Reading a nanobody interface with a bacterial RCK C-terminal domain

The target is a 78-residue sequence from a bacterial protein containing an RCK C-terminal domain, and the binder is a nanobody.

Target sequence: MDYLELSPDISIVEMRAPKRYIGQSLAQADLRQKYGLTVIAVRRQDEMIINPPAEFVIEPGDELIVIGAMEGAEQLSE

Starting nanobody: QVQLVESGGGLVQAGGSLRLSCAASGNTFLLYIMGWYRQTPGSQRELVATIIMVRGREAGNTNYVDSVKGRFTISGDNAKNTVYLQMSSLKPEDTAVYYCNLNYYNEDTPDLDDYWGQGTQVTVSS

Computed backbone of the complex, before any changes:
Amino acid sequence: MDYLELSPDISIVEMRAPKRYIGQSLAQADLRQKYGLTVIAVRRQDEMIINPPAEFVIEPGDELIVIGAMEGAEQLSE
Amino acid sequence: QVQLVESGGGLVQAGGSLRLSCAASGNTFLLYIMGWYRQTPGSQRELVATIIMVRGREAGNTNYVDSVKGRFTISGDNAKNTVYLQMSSLKPEDTAVYYCNLNYYNEDTPDLDDYWGQGTQVTVSS
Repeated sequence: MDYLELSPDISIVEMRAPKRYIGQSLAQADLRQKYGLTVIAVRRQDEMIINPPAEFVIEPGDELIVIGAMEGAEQLSE
Repeated sequence: QVQLVESGGGLVQAGGSLRLSCAASGNTFLLYIMGWYRQTPGSQRELVATIIMVRGREAGNTNYVDSVKGRFTISGDNAKNTVYLQMSSLKPEDTAVYYCNLNYYNEDTPDLDDYWGQGTQVTVSS
């Protein structure tokens, strides 16, 4: 599922981690401040990592599952 | 604020089955992720299975650790805020304390709030 609208202002979006954030921790990427998105899980290969810690480092091939406004998710995915 | 009530553990012979349940007390949640973790003495808690639950939708987006794929099934009942773990073809290495975990999206923070159950013992004899 690429996205699920929960309300006009809140969607869940699954997306490939952008190349610019590979090698960064979630704290360094700071997606909440930059895009208004909360990371709820990361899919790495066939494993799901729920509520990953701030120190979690994004790796190539990770899929981010985020919640927030669709507008922020579109900006992140650019 | 949220309480998790686990049940269904016990003693079973290898090859047998058990069904765990975990009911979350509280009002409706917009989005929550429930799962089962297990732990043996001297080891870290291991993810077993997770399921994403969204209000007004059927439960879906399940995930399993490789060692239980094909043997365990996680399912959810959004009307009861309850998840189940059907465990089949049980092996002695499945012996552990099984903990229910809930993460729900709190729009006010915003962030995920997480909660853990007290754990239920599953013992599989050879």

The target's site is mostly beta strand, with a greasy surface formed by Leu6, Ile10, Ile12, Ile40, Met48, Ile50 and Ile67. Its polar residues include Thr38 on a strand, Asn51 in a loop and Arg32 in a helix. Numbering runs sequentially along each chain, without an antibody scheme.

Every structure and outcome here is a computer prediction, with nothing measured. Each variant is compared with the template, the best design so far, which begins as the starting nanobody. Edits are always to the binder.

The first variant is Ile33Lys/Asn103Asp/Tyr105Leu. In CDR1, Ile33 rests on target Ile40 and Ile50; in CDR3, Asn103 hydrogen-bonds to target Asn51 and Tyr105 leans on target Ile67. True or false: these edits weaken predicted binding.

Prediction: True, and greatly. No reliable pose emerges. Burying new charges may be costly, though the edits cannot be judged separately here.

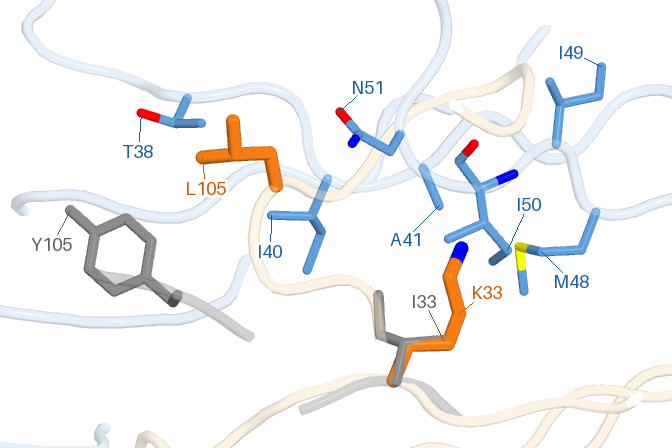
Tyr105Leu and Ile33Lys overlaid on the template's pose near target Ile40, Ile50 and Asn51, with old side chains gray, new ones orange and target residues blue. Throughout, dashed lines are the polar contacts of just the one model drawn; the description keeps to bonds found in a majority of the models.

Would Asn103Gln alone, changing the hydrogen-bond partner of target Asn51, improve the template?

Prediction: No, it is a large setback, with no convincing placement on the target. Glutamine keeps the amide but reaches one carbon farther, which may not suit this template's geometry.

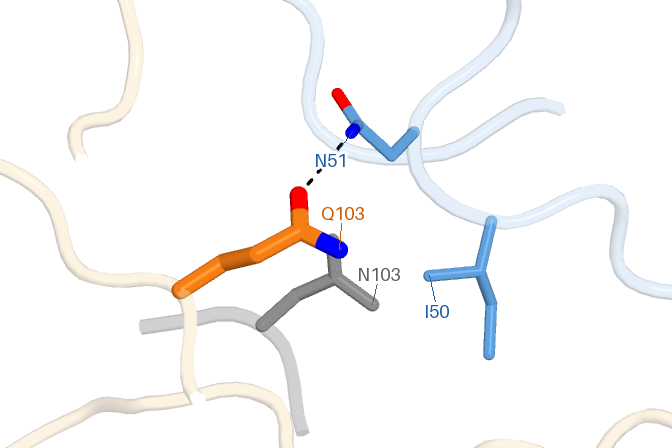
Asn103Gln beside target Ile50 and Asn51.

If Tyr105Leu alone replaces the ring lying against target Ile67, is the complex more or less stable?

Prediction: Much less stable, and the pose becomes uncertain. Leucine is hydrophobic too, so the ring's reach or flat shape probably matters. This edit could by itself account for the first variant's result.

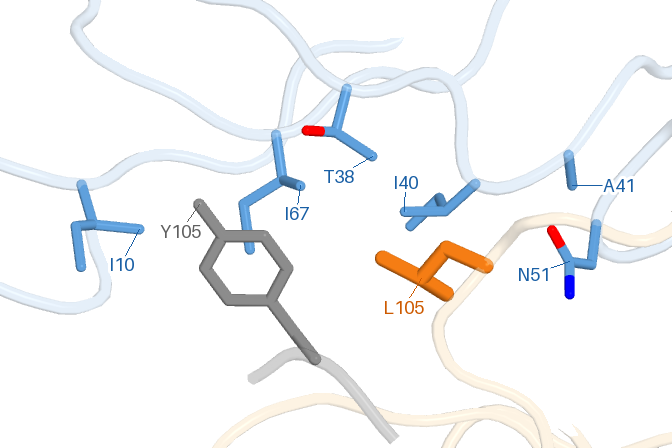
Tyr105Leu on the template's pose, near target Ile10 and Ile67.

Glu107, in CDR3, lies against target Ile10. True or false: Glu107Gln weakens predicted binding.

Prediction: True, by a wide margin, leaving no trustworthy pose. The side chains are nearly the same size, which points to the lost charge, but the contact with Ile10 does not explain it.

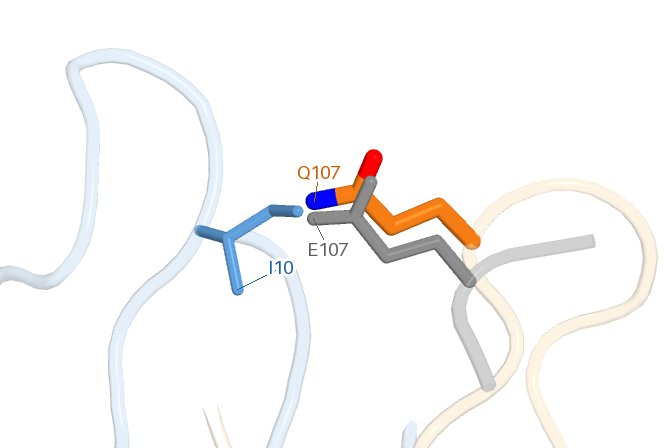
Glu107Gln beside target Ile10.

Would Asn103Gln/Pro110Leu/Asp111Gly improve the template? Besides Asn103's bond to target Asn51, it alters a CDR3 pair facing target Arg32: Pro110 touches it and makes a backbone hydrogen bond, and Asp111 forms a salt bridge.

Prediction: No, it falls far behind and finds no dependable pose. Asn103Gln already does this alone, so we learn little about the other edits.

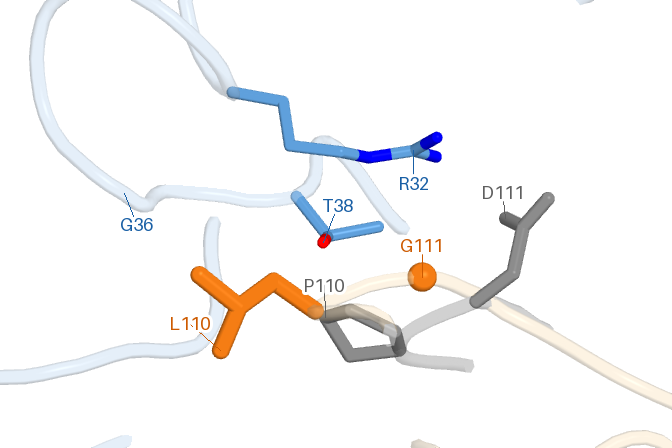
Pro110Leu and Asp111Gly near target Arg32, Gly36 and Thr38.

With Asn103His putting a ring in place of the amide bonded to target Asn51, is the complex more or less stable?

Prediction: Far less stable, with the binder's position unresolved. Histidine can hydrogen-bond, but its rigid ring may present the donor and acceptor at unsuitable angles.

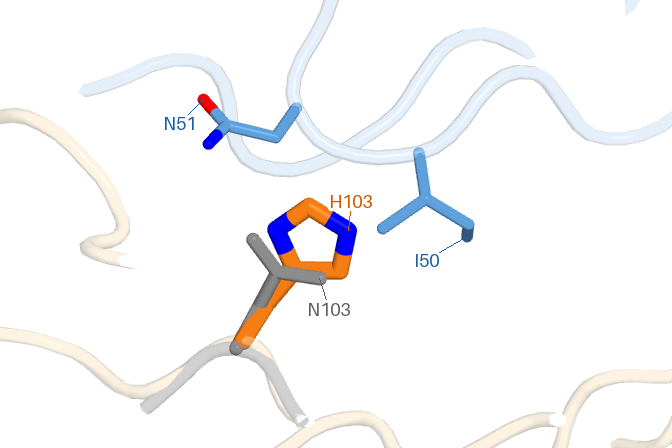
Asn103His on the template's pose, beside target Ile50 and Asn51.

Leu31 in CDR1 covers target Leu6 and Ile12. In CDR2, Thr50 meets target Ile50, and Arg57 hydrogen-bonds to the backbone of target Glu5. True or false: Leu31Ala/Thr50Ile/Arg57Val weakens predicted binding.

Prediction: True, markedly, and no firm pose results. Alanine may leave a gap over the greasy strands, although either companion edit could contribute.

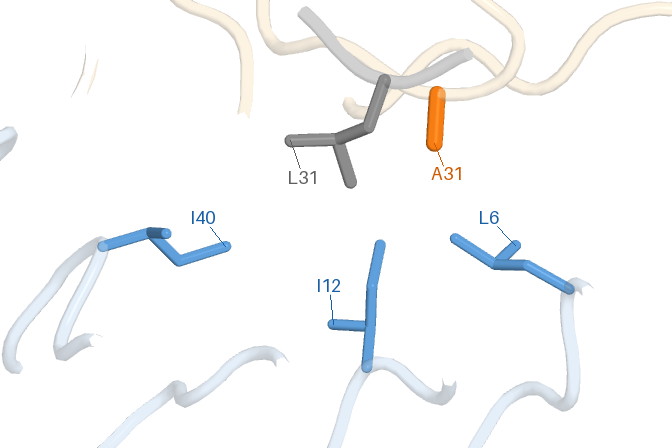
Leu31Ala near target Leu6, Ile12 and Ile40.

Is Arg57Lys/Glu107Pro/Asp108Pro an improvement on the template? Arg57 bonds to target Glu5's backbone and Glu107 touches target Ile10, while Asp108 in CDR3 has no consistent partner.

Prediction: No, it is a major setback, without a credible pose. Adjacent prolines restrict the backbone and may bend CDR3 out of shape; the lysine's role is unknown.

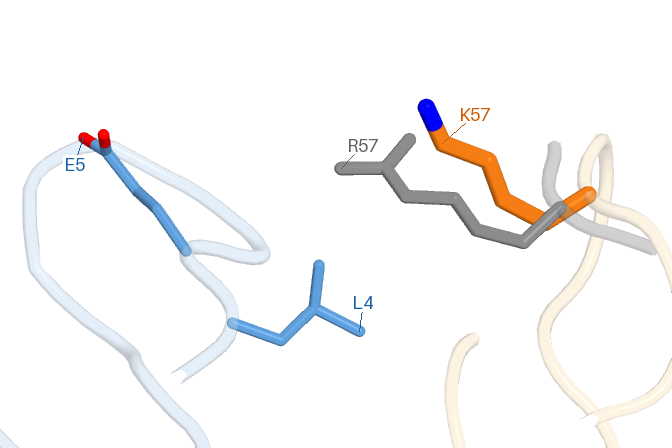
Arg57Lys on the template's pose, near target Leu4 and Glu5.

Val54 in CDR2 contacts target Leu6, Tyr105 target Ile67, and Pro110 target Arg32. Does Val54Arg/Tyr105Val/Pro110Trp make the complex more or less stable?

Prediction: Much less stable, with no settled arrangement. Losing the tyrosine ring is again a suspect, as are a charge facing Leu6 and the bulk of tryptophan.

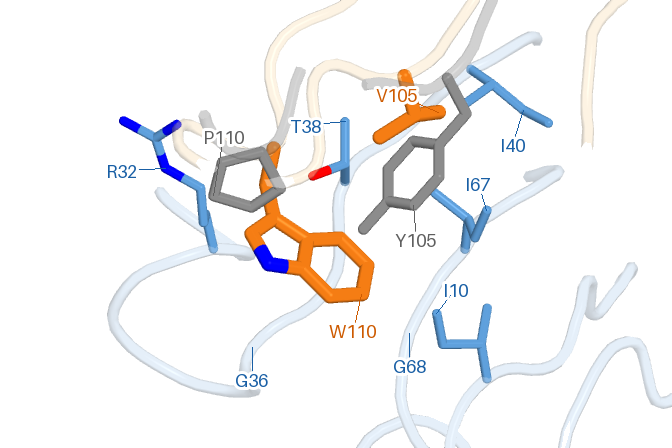
Pro110Trp and Tyr105Val near target Arg32, Thr38 and Ile67.

Leu30 in CDR1 sits on target Leu6, Ile33 on target Ile40 and Ile50, and Arg57 bonds to target Glu5's backbone. True or false: Leu30Tyr/Ile33Val/Arg57Gln weakens predicted binding.

Prediction: True, sharply, and the docking is unreliable. Enlarging one hydrophobic side chain while shortening another could spoil the fit, but no edit is isolated.

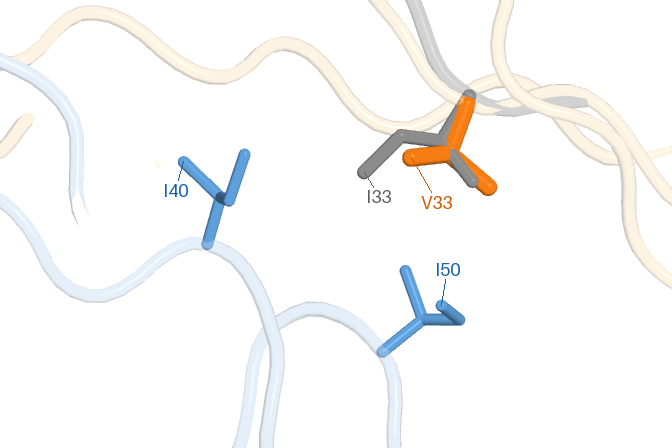
Ile33Val on the template's pose, near target Ile40 and Ile50.

Would Leu31Phe/Ile33Pro/Tyr105Arg improve the template? Leu31 touches target Leu6 and Ile12, Ile33 target Ile40 and Ile50, and Tyr105 target Ile67.

Prediction: No, it does far worse and yields no clear pose. Proline may distort the backbone, and arginine plausibly substitutes poorly for a ring on a greasy surface.

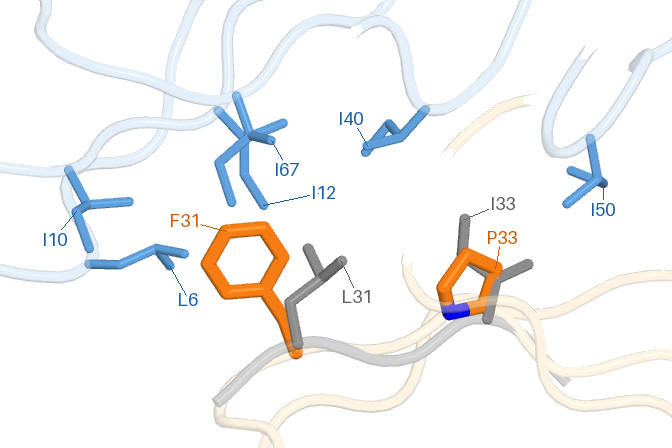
Leu31Phe and Ile33Pro on the template's pose, near target Leu6, Ile12, Ile40 and Ile50.

Met34 in CDR1 has no lasting target contact, Asn103 bonds to target Asn51, and Pro110 engages target Arg32. With Met34Val/Asn103Gln/Pro110Leu, is the complex more or less stable?

Prediction: Much more stable, and this becomes the template. Gln103 keeps the bond to Asn51. Leu110 lies against target Arg32 and Gly36, and its backbone now hydrogen-bonds to target Thr38. Binder Ile33 gains target Asn51, binder Ile52 reaches target Ile50, and framework Asn63 bonds to target Met48's backbone. Binder Ile33 and Leu112 leave target Ile40, and Arg57 loses its backbone bond.

Val34 still has no steady contact. Position 34 here likely points into the nanobody's core, so valine may adjust the loops from within and let the previously unhelpful glutamine fit.

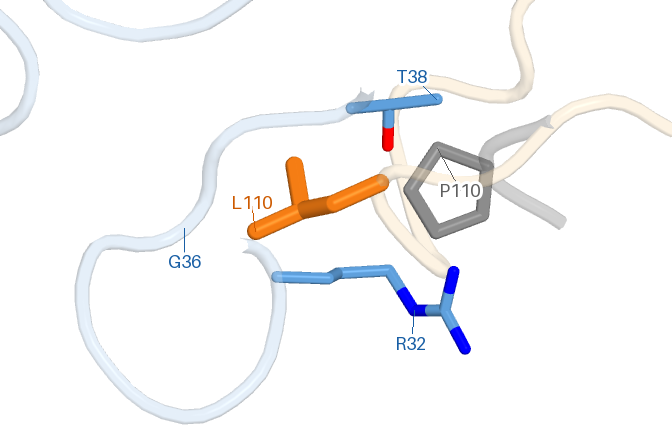
Pro110Leu near target Arg32, Gly36 and Thr38.

In the new template, Glu107 only grazes target Ile10. True or false: Glu107Arg weakens predicted binding.

Prediction: True, severely, and no reliable pose remains. So faint a contact cannot explain this. Together with Glu107Gln, it suggests that the negative charge matters, perhaps to the loop's own shape.

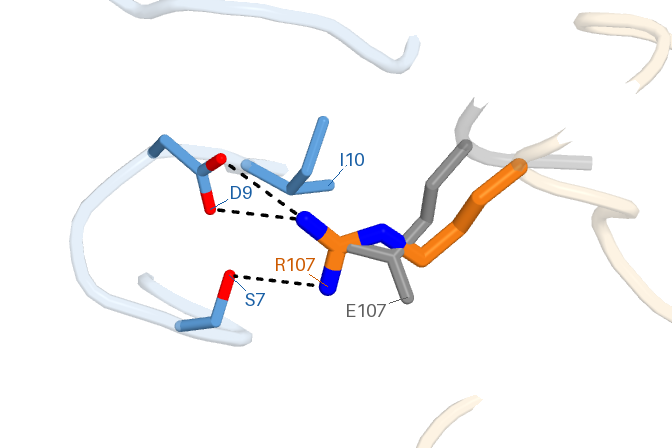
Glu107Arg near target Ser7, Asp9 and Ile10.

Leu30 now touches target Leu6 and Ile10, Tyr105 spans target Ile10 and Ile67, and Asp111 lies against target Arg32 in a salt bridge. Would Leu30Met/Tyr105Asn/Asp111Tyr improve the template?

Prediction: No, it is a large step back, with an uncertain pose. A small polar asparagine probably cannot replace the ring, though the other edits may share responsibility.

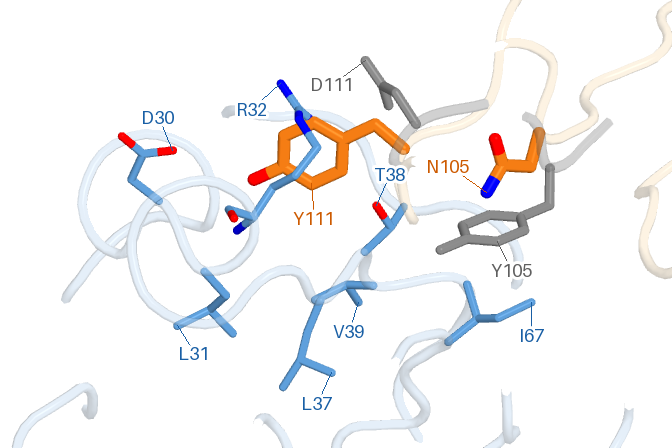
Asp111Tyr and Tyr105Asn on the template's pose, near target Arg32, Thr38 and Ile67.

Leu112 in CDR3 rests on target Thr38. Does Leu112Asn make the complex more or less stable?

Prediction: Far less stable, without a convincing pose. Asparagine is similar in size but polar, so hydrophobic character seems important here.

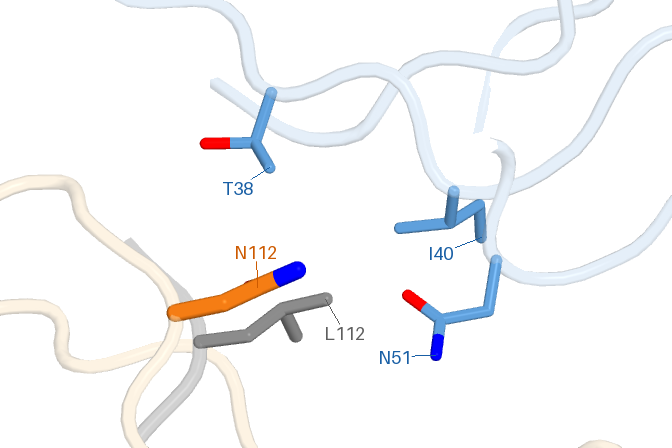
Leu112Asn near target Thr38, Ile40 and Asn51.

Asp111 contacts target Arg32 and pairs with its charge. True or false: Asp111Gly weakens predicted binding.

Prediction: False, it becomes stronger, and the edit joins the template. Gly111 only brushes target Arg32 and Thr38, and binder Ile33 loses target Ile50, so the contacts do not explain the gain. Glycine's flexibility may help its neighboring leucines settle, while an exposed salt bridge often contributes little.

This design differs from the unsuccessful Asn103Gln/Pro110Leu/Asp111Gly variant only by Met34Val, which shows that valine matters greatly to the prediction in this combination.

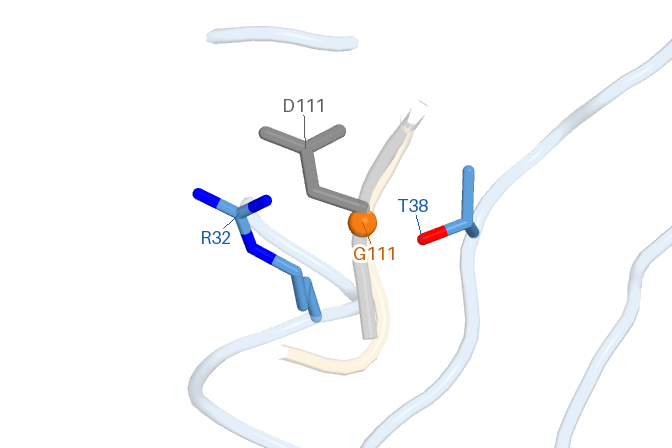
Asp111Gly near target Arg32 and Thr38.

Gln103 hydrogen-bonds to target Asn51. Would restoring the original residue with Gln103Asn improve the template?

Prediction: No, it is a large setback. The bond survives, but the pose shifts. Binder Leu31 loses target Ile67, Ile33 loses target Asn51 and Ile52 loses target Ile50. Ile33 regains target Ile50, Asn63 rests on target Met48 and Glu107 meets target Ile10. The shorter amide may keep its bond at the expense of the surrounding fit, so the preferred length seems to depend on the other edits.

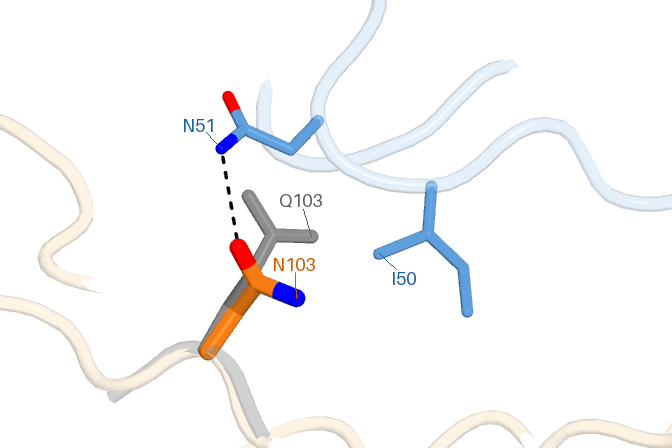
Gln103Asn beside target Ile50 and Asn51, with the template overlaid on the variant's pose.

If Leu112Ser replaces the leucine against target Thr38, is the complex more or less stable?

Prediction: Much less stable, with no dependable placement. Serine is smaller as well as polar, and the result again suggests a need for greasy bulk.

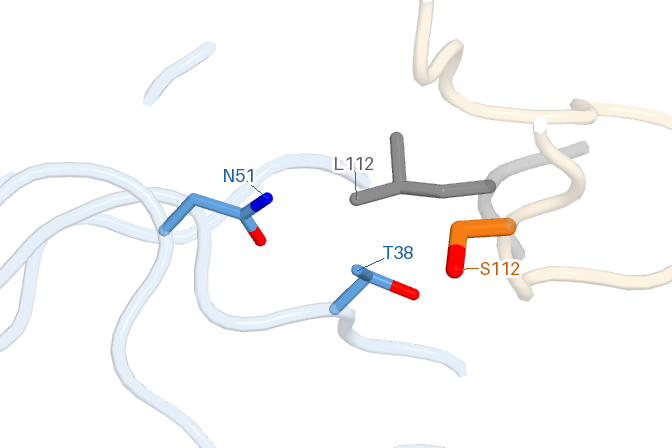
Leu112Ser on the template's pose, near target Thr38 and Asn51.

True or false: Gln103Pro, replacing the side chain bonded to target Asn51, weakens predicted binding.

Prediction: True, heavily, and the pose is unresolved. Proline has no side-chain amide to offer and may also disrupt the base of CDR3.

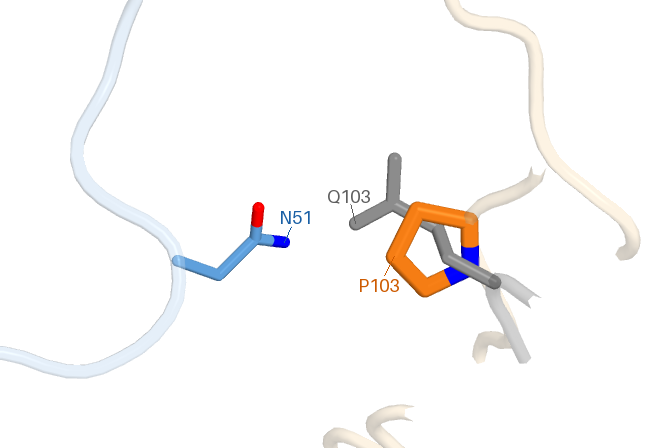
Gln103Pro on the template's pose, beside target Asn51.

The best design overall is Met34Val/Asn103Gln/Pro110Leu/Asp111Gly. It is predicted to bind far better than the start, although its modelled interface carries only moderate confidence.

Final nanobody: QVQLVESGGGLVQAGGSLRLSCAASGNTFLLYIVGWYRQTPGSQRELVATIIMVRGREAGNTNYVDSVKGRFTISGDNAKNTVYLQMSSLKPEDTAVYYCNLQYYNEDTLGLDDYWGQGTQVTVSS

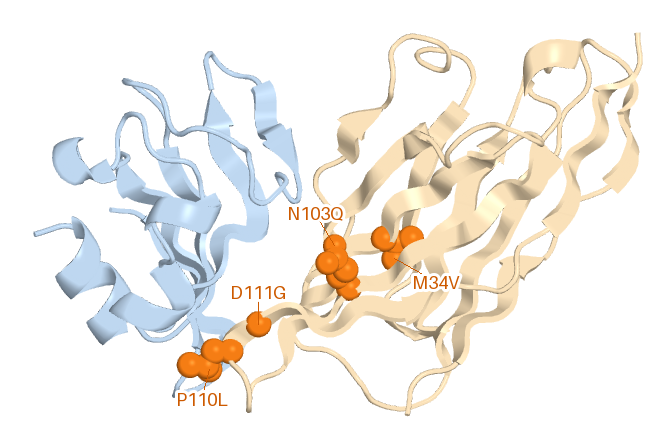
The final complex, with the target pale blue, the binder pale orange and side chains that differ from the start as orange spheres.

For this target, the predictions favor hydrophobic cover across the strands. Binder Leu30, Leu31, Ile33 and Val54 together cover target Leu6, Ile10, Ile12, Ile40 and Ile67, while Thr50 and Ile52 meet target Ile50 and Asn63 bonds to the nearby backbone. These positions are changed only in groups or not at all, so their individual preferences remain uncertain.

The evidence is firmer in CDR3. The predictions favor tyrosine at 105 over target Ile10 and Ile67, leucine at 112 against target Thr38, and glutamate at 107 despite its scant contact. They favor an amide at 103 for target Asn51: glutamine when accompanied by Val34, Leu110 and Gly111, but asparagine in the starting design. Leu110 fits beside target Arg32 and Gly36, though it is never tested alone, and glycine at 111 outperforms the salt bridge.

They disfavor removing the ring at 105, polar residues at 112, loss of the negative charge at 107, and histidine or proline at 103. They also caution against judging an edit by its contacts alone, since the best combination depends on Val34, which has no steady contact with the target.